Researcher: The target is a lysozyme from Enterobacterales, possibly just one domain of it, and the binder is an 81-residue minibinder.

Target: MASKFPKTLSASLLAIVLAGGGYHEMTRETLVHLEGIAYEPYRDVAGVLTVCVGHTGPDIKMRRYTHAECMTLLDQDLKPVYAAIDRLVKVPLTPFQRTALATFVFNTGTGAFAKSTLLKRLNAGDFAGARDQMARWVFAAGHKWKGLMNRRNVEMAIWNVRGPDDLR

Starting binder: MELQIKLLEKLLKVQETKDPKKREKKAKKLKKEVEKVLAQTKDEHSKVVLKQILKFIEYNEEEVVKKVLKAFKKRYKEEKE

Predicted structure:
């Protein structure tokens, strides 16, 4: 069976939790794991200029970025994601559910999230049904991608974490 | 936080002990020390940490312990600033 929860990521999340870190720190760590980090700008297969943790936009400079600069860009890119979750989700979430959801929305987009069946189920208190909706988000450009399937599995595994024992 | 750092540092020294019999003896000593601290701990988060340290002692998870210690030291430094 394919890996459900990468060992390195679970250890990093455990360390954050035990040291008193919150879901923002867990979200950054998860995204670096899932997206990787590219310190030099590159063009993806669609020709889109990209740097750091999946950052795109007109602000990209054609030079090497430091780790601190990449983390600043990631924090900036995450602000609208956190704001969308705060505005749209009407039920309490655990820090792990928030981490999973922020990671998911970062990839799928705040607009798509706002209209999603996932959000509707979540706000109706159907936490398991909301989590299972993540598994449907595996298509890009009309194709099913193994990379998106793997990403959804990691996000769903994070959603299922109830405490530190689940990260061992 | 200083106490948890000291306990994690002791645990790494136990894990670095090459002789299995000496390592087990050191682990049993450390387990008793952590259990005593846990019995005197009222803060719920600190209890969670101490319970996880007990499990690290039992399961010999050296790579995880290194990551946890690094995270504690980073946060401790940030709190002093």
């Amino acid at each position: 069976m394919a890996s459900k929860f990468p060992k390195t990521l679970s250890a990093s999340l455990l360390a954050i939790v035990l040291a008193g870190g919150g879901y923002h720190e867990m979200t950054r760590e998860t995204l670096v794991h899932l997206e990787g980090i590219a310190y030099e700008p590159y063009r993806d297969v669609a020709g889109v200029l990209t740097v750091c943790v999946g950052h795109t936009g007109p602000d990209i400079k054609m030079r090497r970025y430091t780790h601190a600069e990449c983390m600043t860009l990631l924090d900036q890119d995450l602000k609208p994601v956190y704001a969308a979750i705060d505005r749209l989700v009407k039920v309490p979430l655990t820090p792990f559910q928030r981490t999973a959801l922020a990671t998911f929305v970062f990839n799928t987009g705040t607009g798509a999230f706002a209209k999603s069946t996932l959000l509707k189920r979540l706000n109706a208190g159907d936490f398991a049904g909301a989590r299972d909706q993540m598994a449907r988000w595996v298509f890009a450009a009309g194709h099913k991608w193994k990379g998106l399937m793997n990403r959804r599995n990691v996000e769903m595994a994070i959603w299922n974490v109830r405490g530190p024992d689940d990260l061992r | 936080m200083e106490l948890q750092i000291k306990l994690l540092e002791k645990l790494l020294k136990v894990q670095e002990t090459k002789d299995p019999k000496k390592r087990e003896k050191k682990a049993k000593k450390l387990k008793k020390e952590v259990e005593k601290v846990l019995a005197q701990t009222k803060d719920e988060h600190s209890k969670v940490v101490l319970k996880q340290i007990l499990k690290f002692i039992e399961y010999n998870e050296e790579e995880v312990v290194k990551k946890v210690l690094k995270a504690f030291k980073k946060r401790y430094k940030e709190e002093k600033e």

Where do they meet?

Modeller: The site is a largely hydrophobic target helix running through A11, L14, A15, L18 and A19, together with the target's P164, D165 and R168 near its C-terminus. The binder faces it with helices 3 and 4. All structures and binding effects here are predictions, and none is measured.

Researcher: What does Y59→D + E63→F do?

Modeller: It is predicted to be advantageous and becomes the best design so far. In binder helix 3, Y59 rests against target R168, whereas D59 forms a salt bridge with it. In helix 4, E63 has no lasting contact, while F63 covers target T8 and A11. The binder's loop residue E61 also switches its salt bridge from R168 to target K7. Charge pairing and added nonpolar contact could both help, but their shares are unknown.

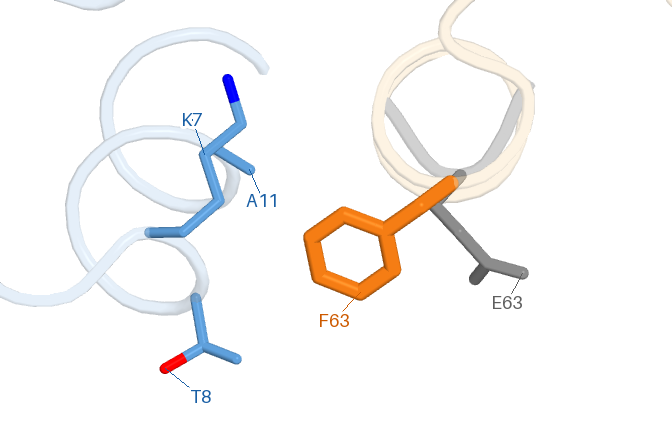
E63→F near target K7, T8 and A11, with the old side chain gray, the new one orange and target residues blue. Dashes in these pictures mark polar contacts in a single prediction; some don't hold up in repeat predictions, and the text doesn't count them.

Researcher: With those carried forward, what about M1→I + F72→W?

Modeller: This candidate is predicted to be severely damaging and is dropped. Binder M1 only grazes target A19, while F72 in helix 4 lies against L18 and A19. The variant has no reliable placement, so its contacts are unknown. Tryptophan may be too bulky here, though the swap at position 1 could contribute.

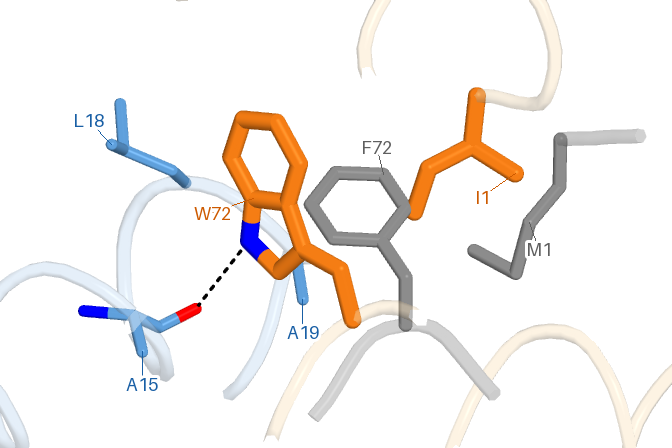
F72→W and M1→I beside target A15, L18 and A19.

Researcher: How does H45→V + R75→Q fare?

Modeller: The predicted effect is very damaging, so neither swap is kept. Binder H45 in helix 3 touches target L18 and hydrogen-bonds to its backbone. R75 in helix 4 does likewise with A19 and also pairs with target E25. Valine's side chain cannot hydrogen-bond, and glutamine is shorter than arginine and uncharged, which may be why no dependable binding position emerges.

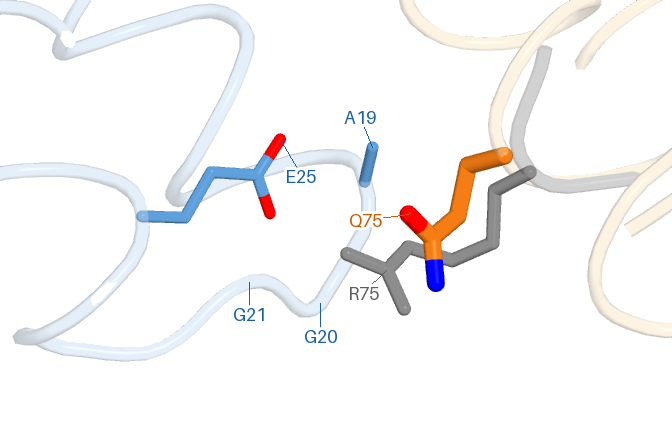
R75→Q near target A19, G20, G21 and E25, with the variant laid onto the earlier design's pose.

Researcher: And V48→T + E61→D?

Modeller: That pair is predicted to be tolerated, with no clear gain, so the best design so far stands. Binder V48 in helix 3 leans on target P164, while the similarly sized but more polar threonine just brushes P164 and L18. D61 keeps the salt bridge to target K7, suggesting that either acid can reach it.

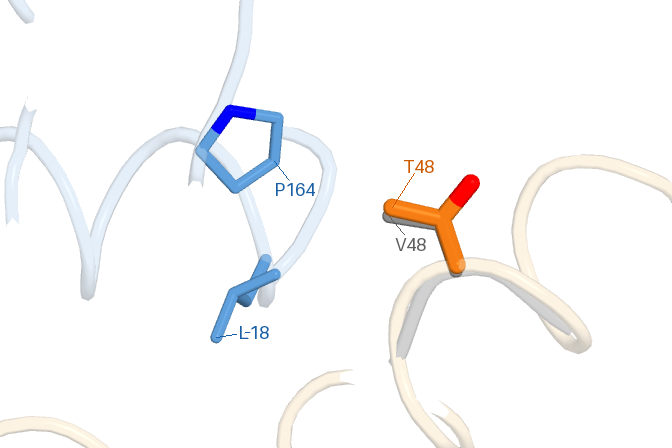
V48→T next to target L18 and P164.

Researcher: What happens with V49→E + K55→I + R75→K?

Modeller: It is predicted to be highly damaging and is set aside. The binder shifts on the target. In helix 3, E49 scarcely reaches target L18, which valine covers, and I55 trades lysine's D165 salt bridge and R168 contact for R162 and L167. K75 only skims A19, without arginine's polar bonds. Binder H45 and F56 also leave L18. A charge beside that leucine and the lost salt bridges are all plausible causes.

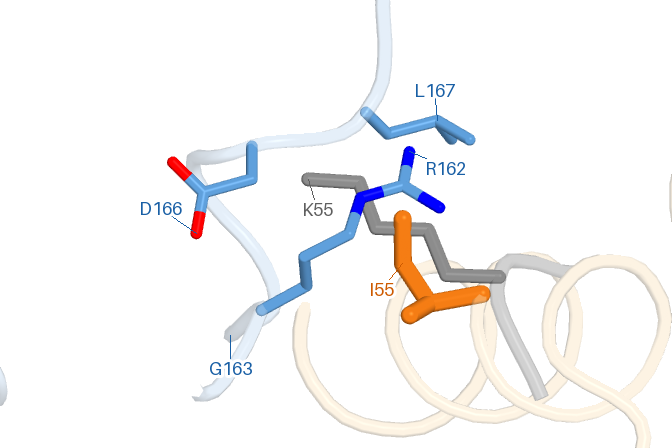
K55→I among target R162, G163, D166 and L167, with the old binder laid onto the new pose.

Researcher: What comes of V48→I + F63→R + V68→S?

Modeller: This one is predicted to be damaging and is not kept. Binder I48 has only a faint touch on target P164 and L18. R63 retains A11 but loses T8, and the E61 bridge to target K7 disappears. In helix 4, V68 fits against target A15 and L18, which the smaller, polar serine hardly reaches. Thinner hydrophobic coverage is a likely reason.

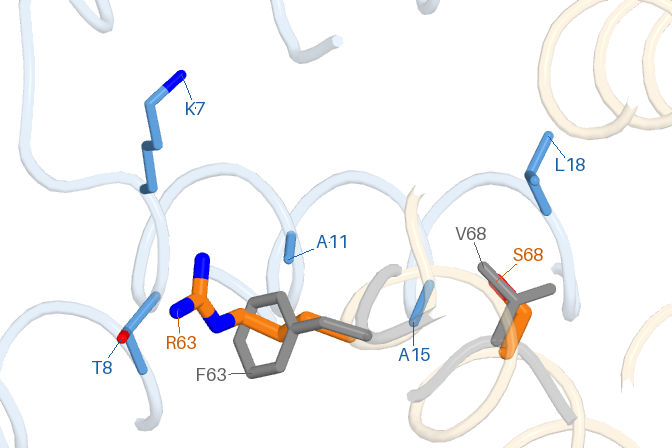
F63→R and V68→S with target K7, T8, A11, A15 and L18.

Researcher: How about M1→I + K67→Q?

Modeller: The prediction is strongly damaging, and the candidate is discarded. Binder I1 makes no lasting contact. K67 in helix 4 lies along target A11 and hydrogen-bonds to S12, whereas glutamine only grazes them and A15. Further away, binder Q52 loses P164 and D165, and K55 loses its close fit with R168. The local changes do not readily explain so large an effect.

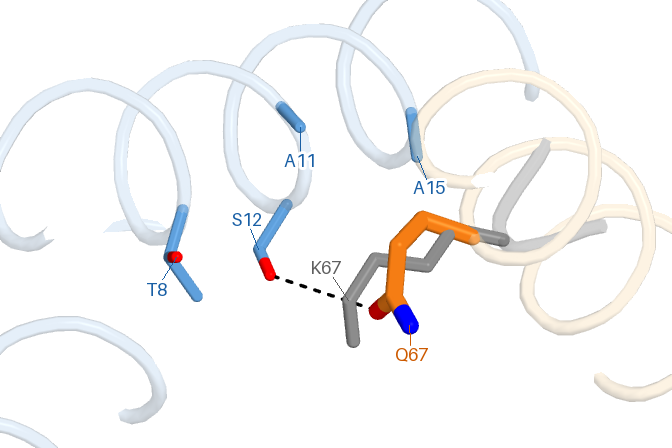
K67→Q facing target T8, A11, S12 and A15.

Researcher: What is the outcome for F56→L + E61→N + F63→V?

Modeller: It is predicted to be tolerated, leaving the best design so far in place. In binder helix 3, F56 covers target L14 and L18, while leucine contacts R168 instead. Neutral N61 loses the K7 salt bridge, and V63 no longer reaches T8 or A11. The contacts do not explain why this costs so little, but apparently none of the three original side chains is indispensable.

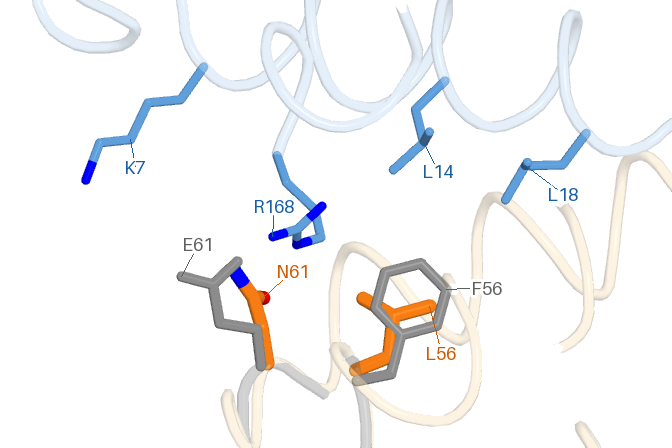
F56→L and E61→N with target K7, L14, L18 and R168.

Researcher: And A71→P + F72→W + R75→K?

Modeller: These helix 4 swaps are predicted to be very damaging together and are rejected. Binder A71 sits against target A15, F72 against L18 and A19, and R75 bonds to A19 and E25. The variant cannot be placed with confidence. Proline tends to break helices, tryptophan adds bulk and lysine offers fewer hydrogen-bonding options, so any of them could be responsible.

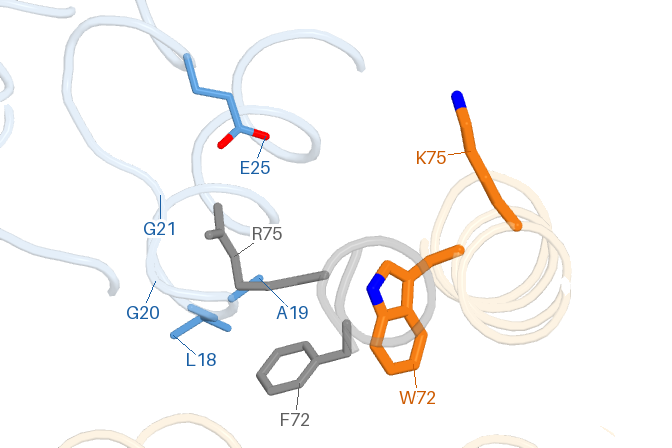
F72→W and R75→K near target L18, A19, G20, G21 and E25, with the variant laid onto the earlier design's pose.

Researcher: What does H45→G + E61→I + V64→K give?

Modeller: A severely damaging result is predicted, so nothing carries forward. Again the binding position is uncertain. Glycine removes the binder side chain that bonds to target L18, and isoleucine cannot pair with K7. Binder V64 in helix 4 lightly touches target K7, A11 and L14, so a lysine there might be repelled by K7.

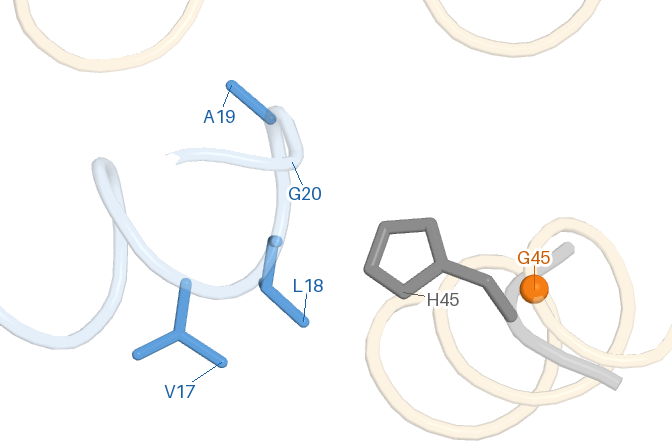
H45→G near target V17, L18, A19 and G20, with the variant laid onto the earlier design's pose.

Researcher: How does Q52→E + F56→M + F63→I turn out?

Modeller: It is predicted to be damaging and is left behind. Binder Q52 in helix 3 contacts target L18 and P164 and hydrogen-bonds to D165. Glutamate keeps the nonpolar contacts and gains an R168 salt bridge, but puts negative charge beside D165. M56 has no stable contact, and I63 merely brushes T8. Since other replacements at 56 and 63 are tolerated, repulsion from D165 is a reasonable suspect.

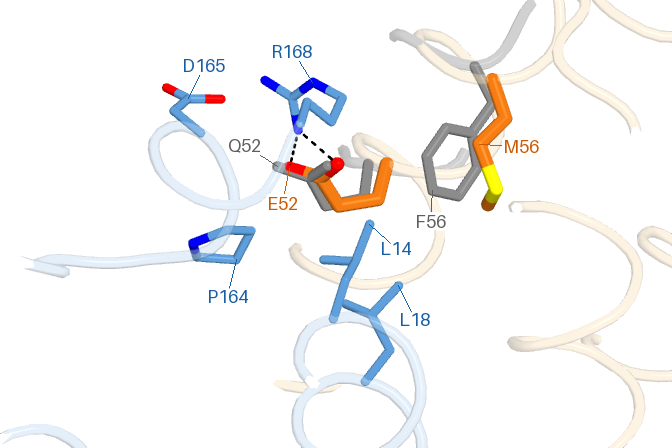
Q52→E and F56→M with target L14, L18, P164, D165 and R168.

Researcher: What about K31→R + E61→D + V64→T?

Modeller: This candidate is predicted to be advantageous and becomes the best design so far. Position 31, in binder helix 2, has no lasting target contact either way, and D61 preserves the K7 salt bridge. Where valine only skims the target, T64 hydrogen-bonds to K7 and settles against A11. Binder Q52, K55 and F56 gain interactions with target R168, although K67 loses its S12 bond. Threonine's hydroxyl plausibly helps, but no candidate isolates it.

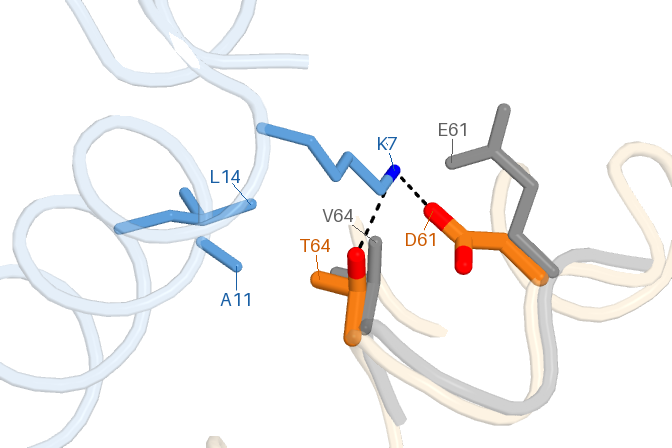
V64→T and E61→D beside target K7, A11 and L14.

Researcher: From that design, what does E44→P + S46→P + F72→M do?

Modeller: It is predicted to be strongly damaging and is not adopted. Binder positions 44 and 46 stay clear of the target, but prolines could distort helix 3 around H45. M72 keeps target A19 and loses L18. Binder Q52 also loses its hydrogen bonds to D165 and R168, as does the K55 backbone to R168. Both helix strain and the missing ring may matter.

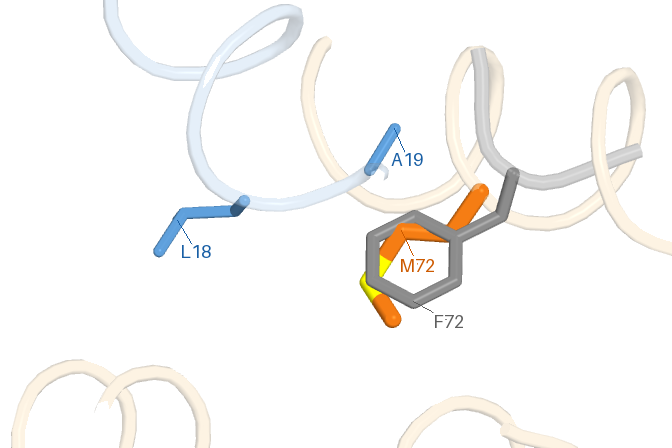
F72→M against target L18 and A19.

Researcher: And E44→P + N60→G + F72→N?

Modeller: The predicted outcome is highly damaging, so these swaps are dropped. Neither binder position 44 nor loop position 60 holds the target, before or after. Small, polar N72 reaches target A19 but not L18, and binder R75 loses its close fit against A19. Poorer coverage of L18 may be the cause, but this candidate shares P44 with the previous one.

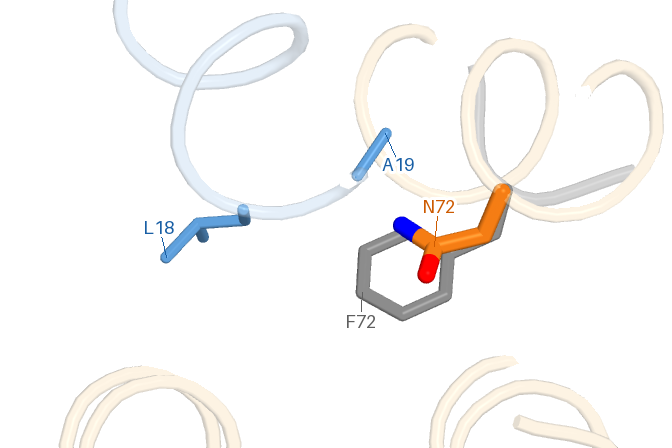
F72→N against target L18 and A19.

Researcher: What follows from F63→D + V68→W + A71→W?

Modeller: It is predicted to be severely damaging and is not kept. Binder F63 covers target K7, T8 and A11, V68 meets A15 and L18, and A71 meets A15. No trustworthy complex emerges for the variant. Tryptophans probably crowd a spot where small side chains let the helices approach closely, and aspartate also removes a nonpolar surface.

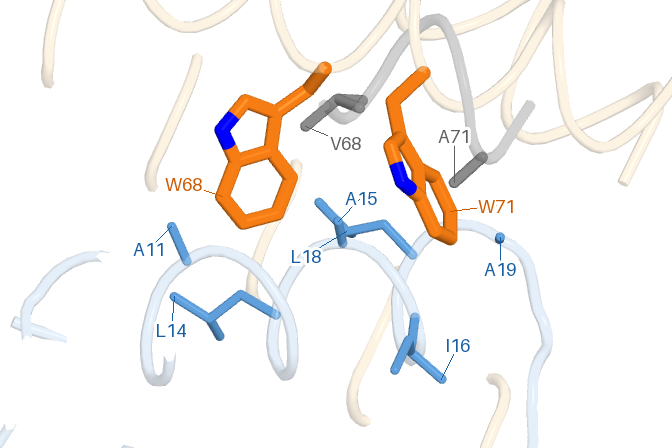
A71→W and V68→W with target A11, L14, A15, I16, L18 and A19.

Researcher: Which design is best overall?

Modeller: It is the one carrying K31→R + Y59→D + E61→D + E63→F + V64→T. It is predicted to improve on the start, and its interface is modelled with confidence.

Final binder: MELQIKLLEKLLKVQETKDPKKREKKAKKLRKEVEKVLAQTKDEHSKVVLKQILKFIEDNDEFTVKKVLKAFKKRYKEEKE

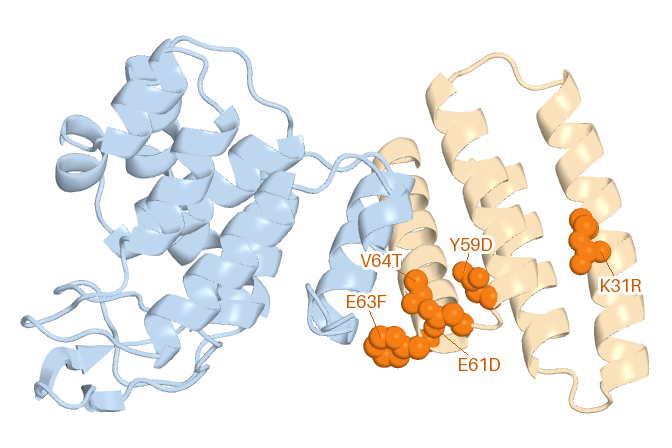
The final complex, with the target pale blue, the binder pale orange and side chains that differ from the start as orange spheres.

Researcher: So what does this target want from a binder?

Modeller: The predictions favor close hydrophobic coverage of target A15, L18 and A19 by binder V49, V68, a small A71 and F72, with H45 and R75 hydrogen-bonding to the target backbone nearby. Around that core they favor complementary polar groups: neutral Q52 and positive K55 at target D165, an acid at 59 for R168, and an acid at 61 with T64 for K7. Binder F63 and K67 cover A11, and positions 48, 56, 61 and 63 allow some variation.

The predictions disfavor added bulk at 68, 71 and 72, polar replacements in the core, like charges beside target D165 or K7, and prolines in the binding helices. Every candidate that replaces H45, K67, F72 or R75 is predicted to be very damaging. Because the swaps come in groups, these preferences for individual positions remain inferences.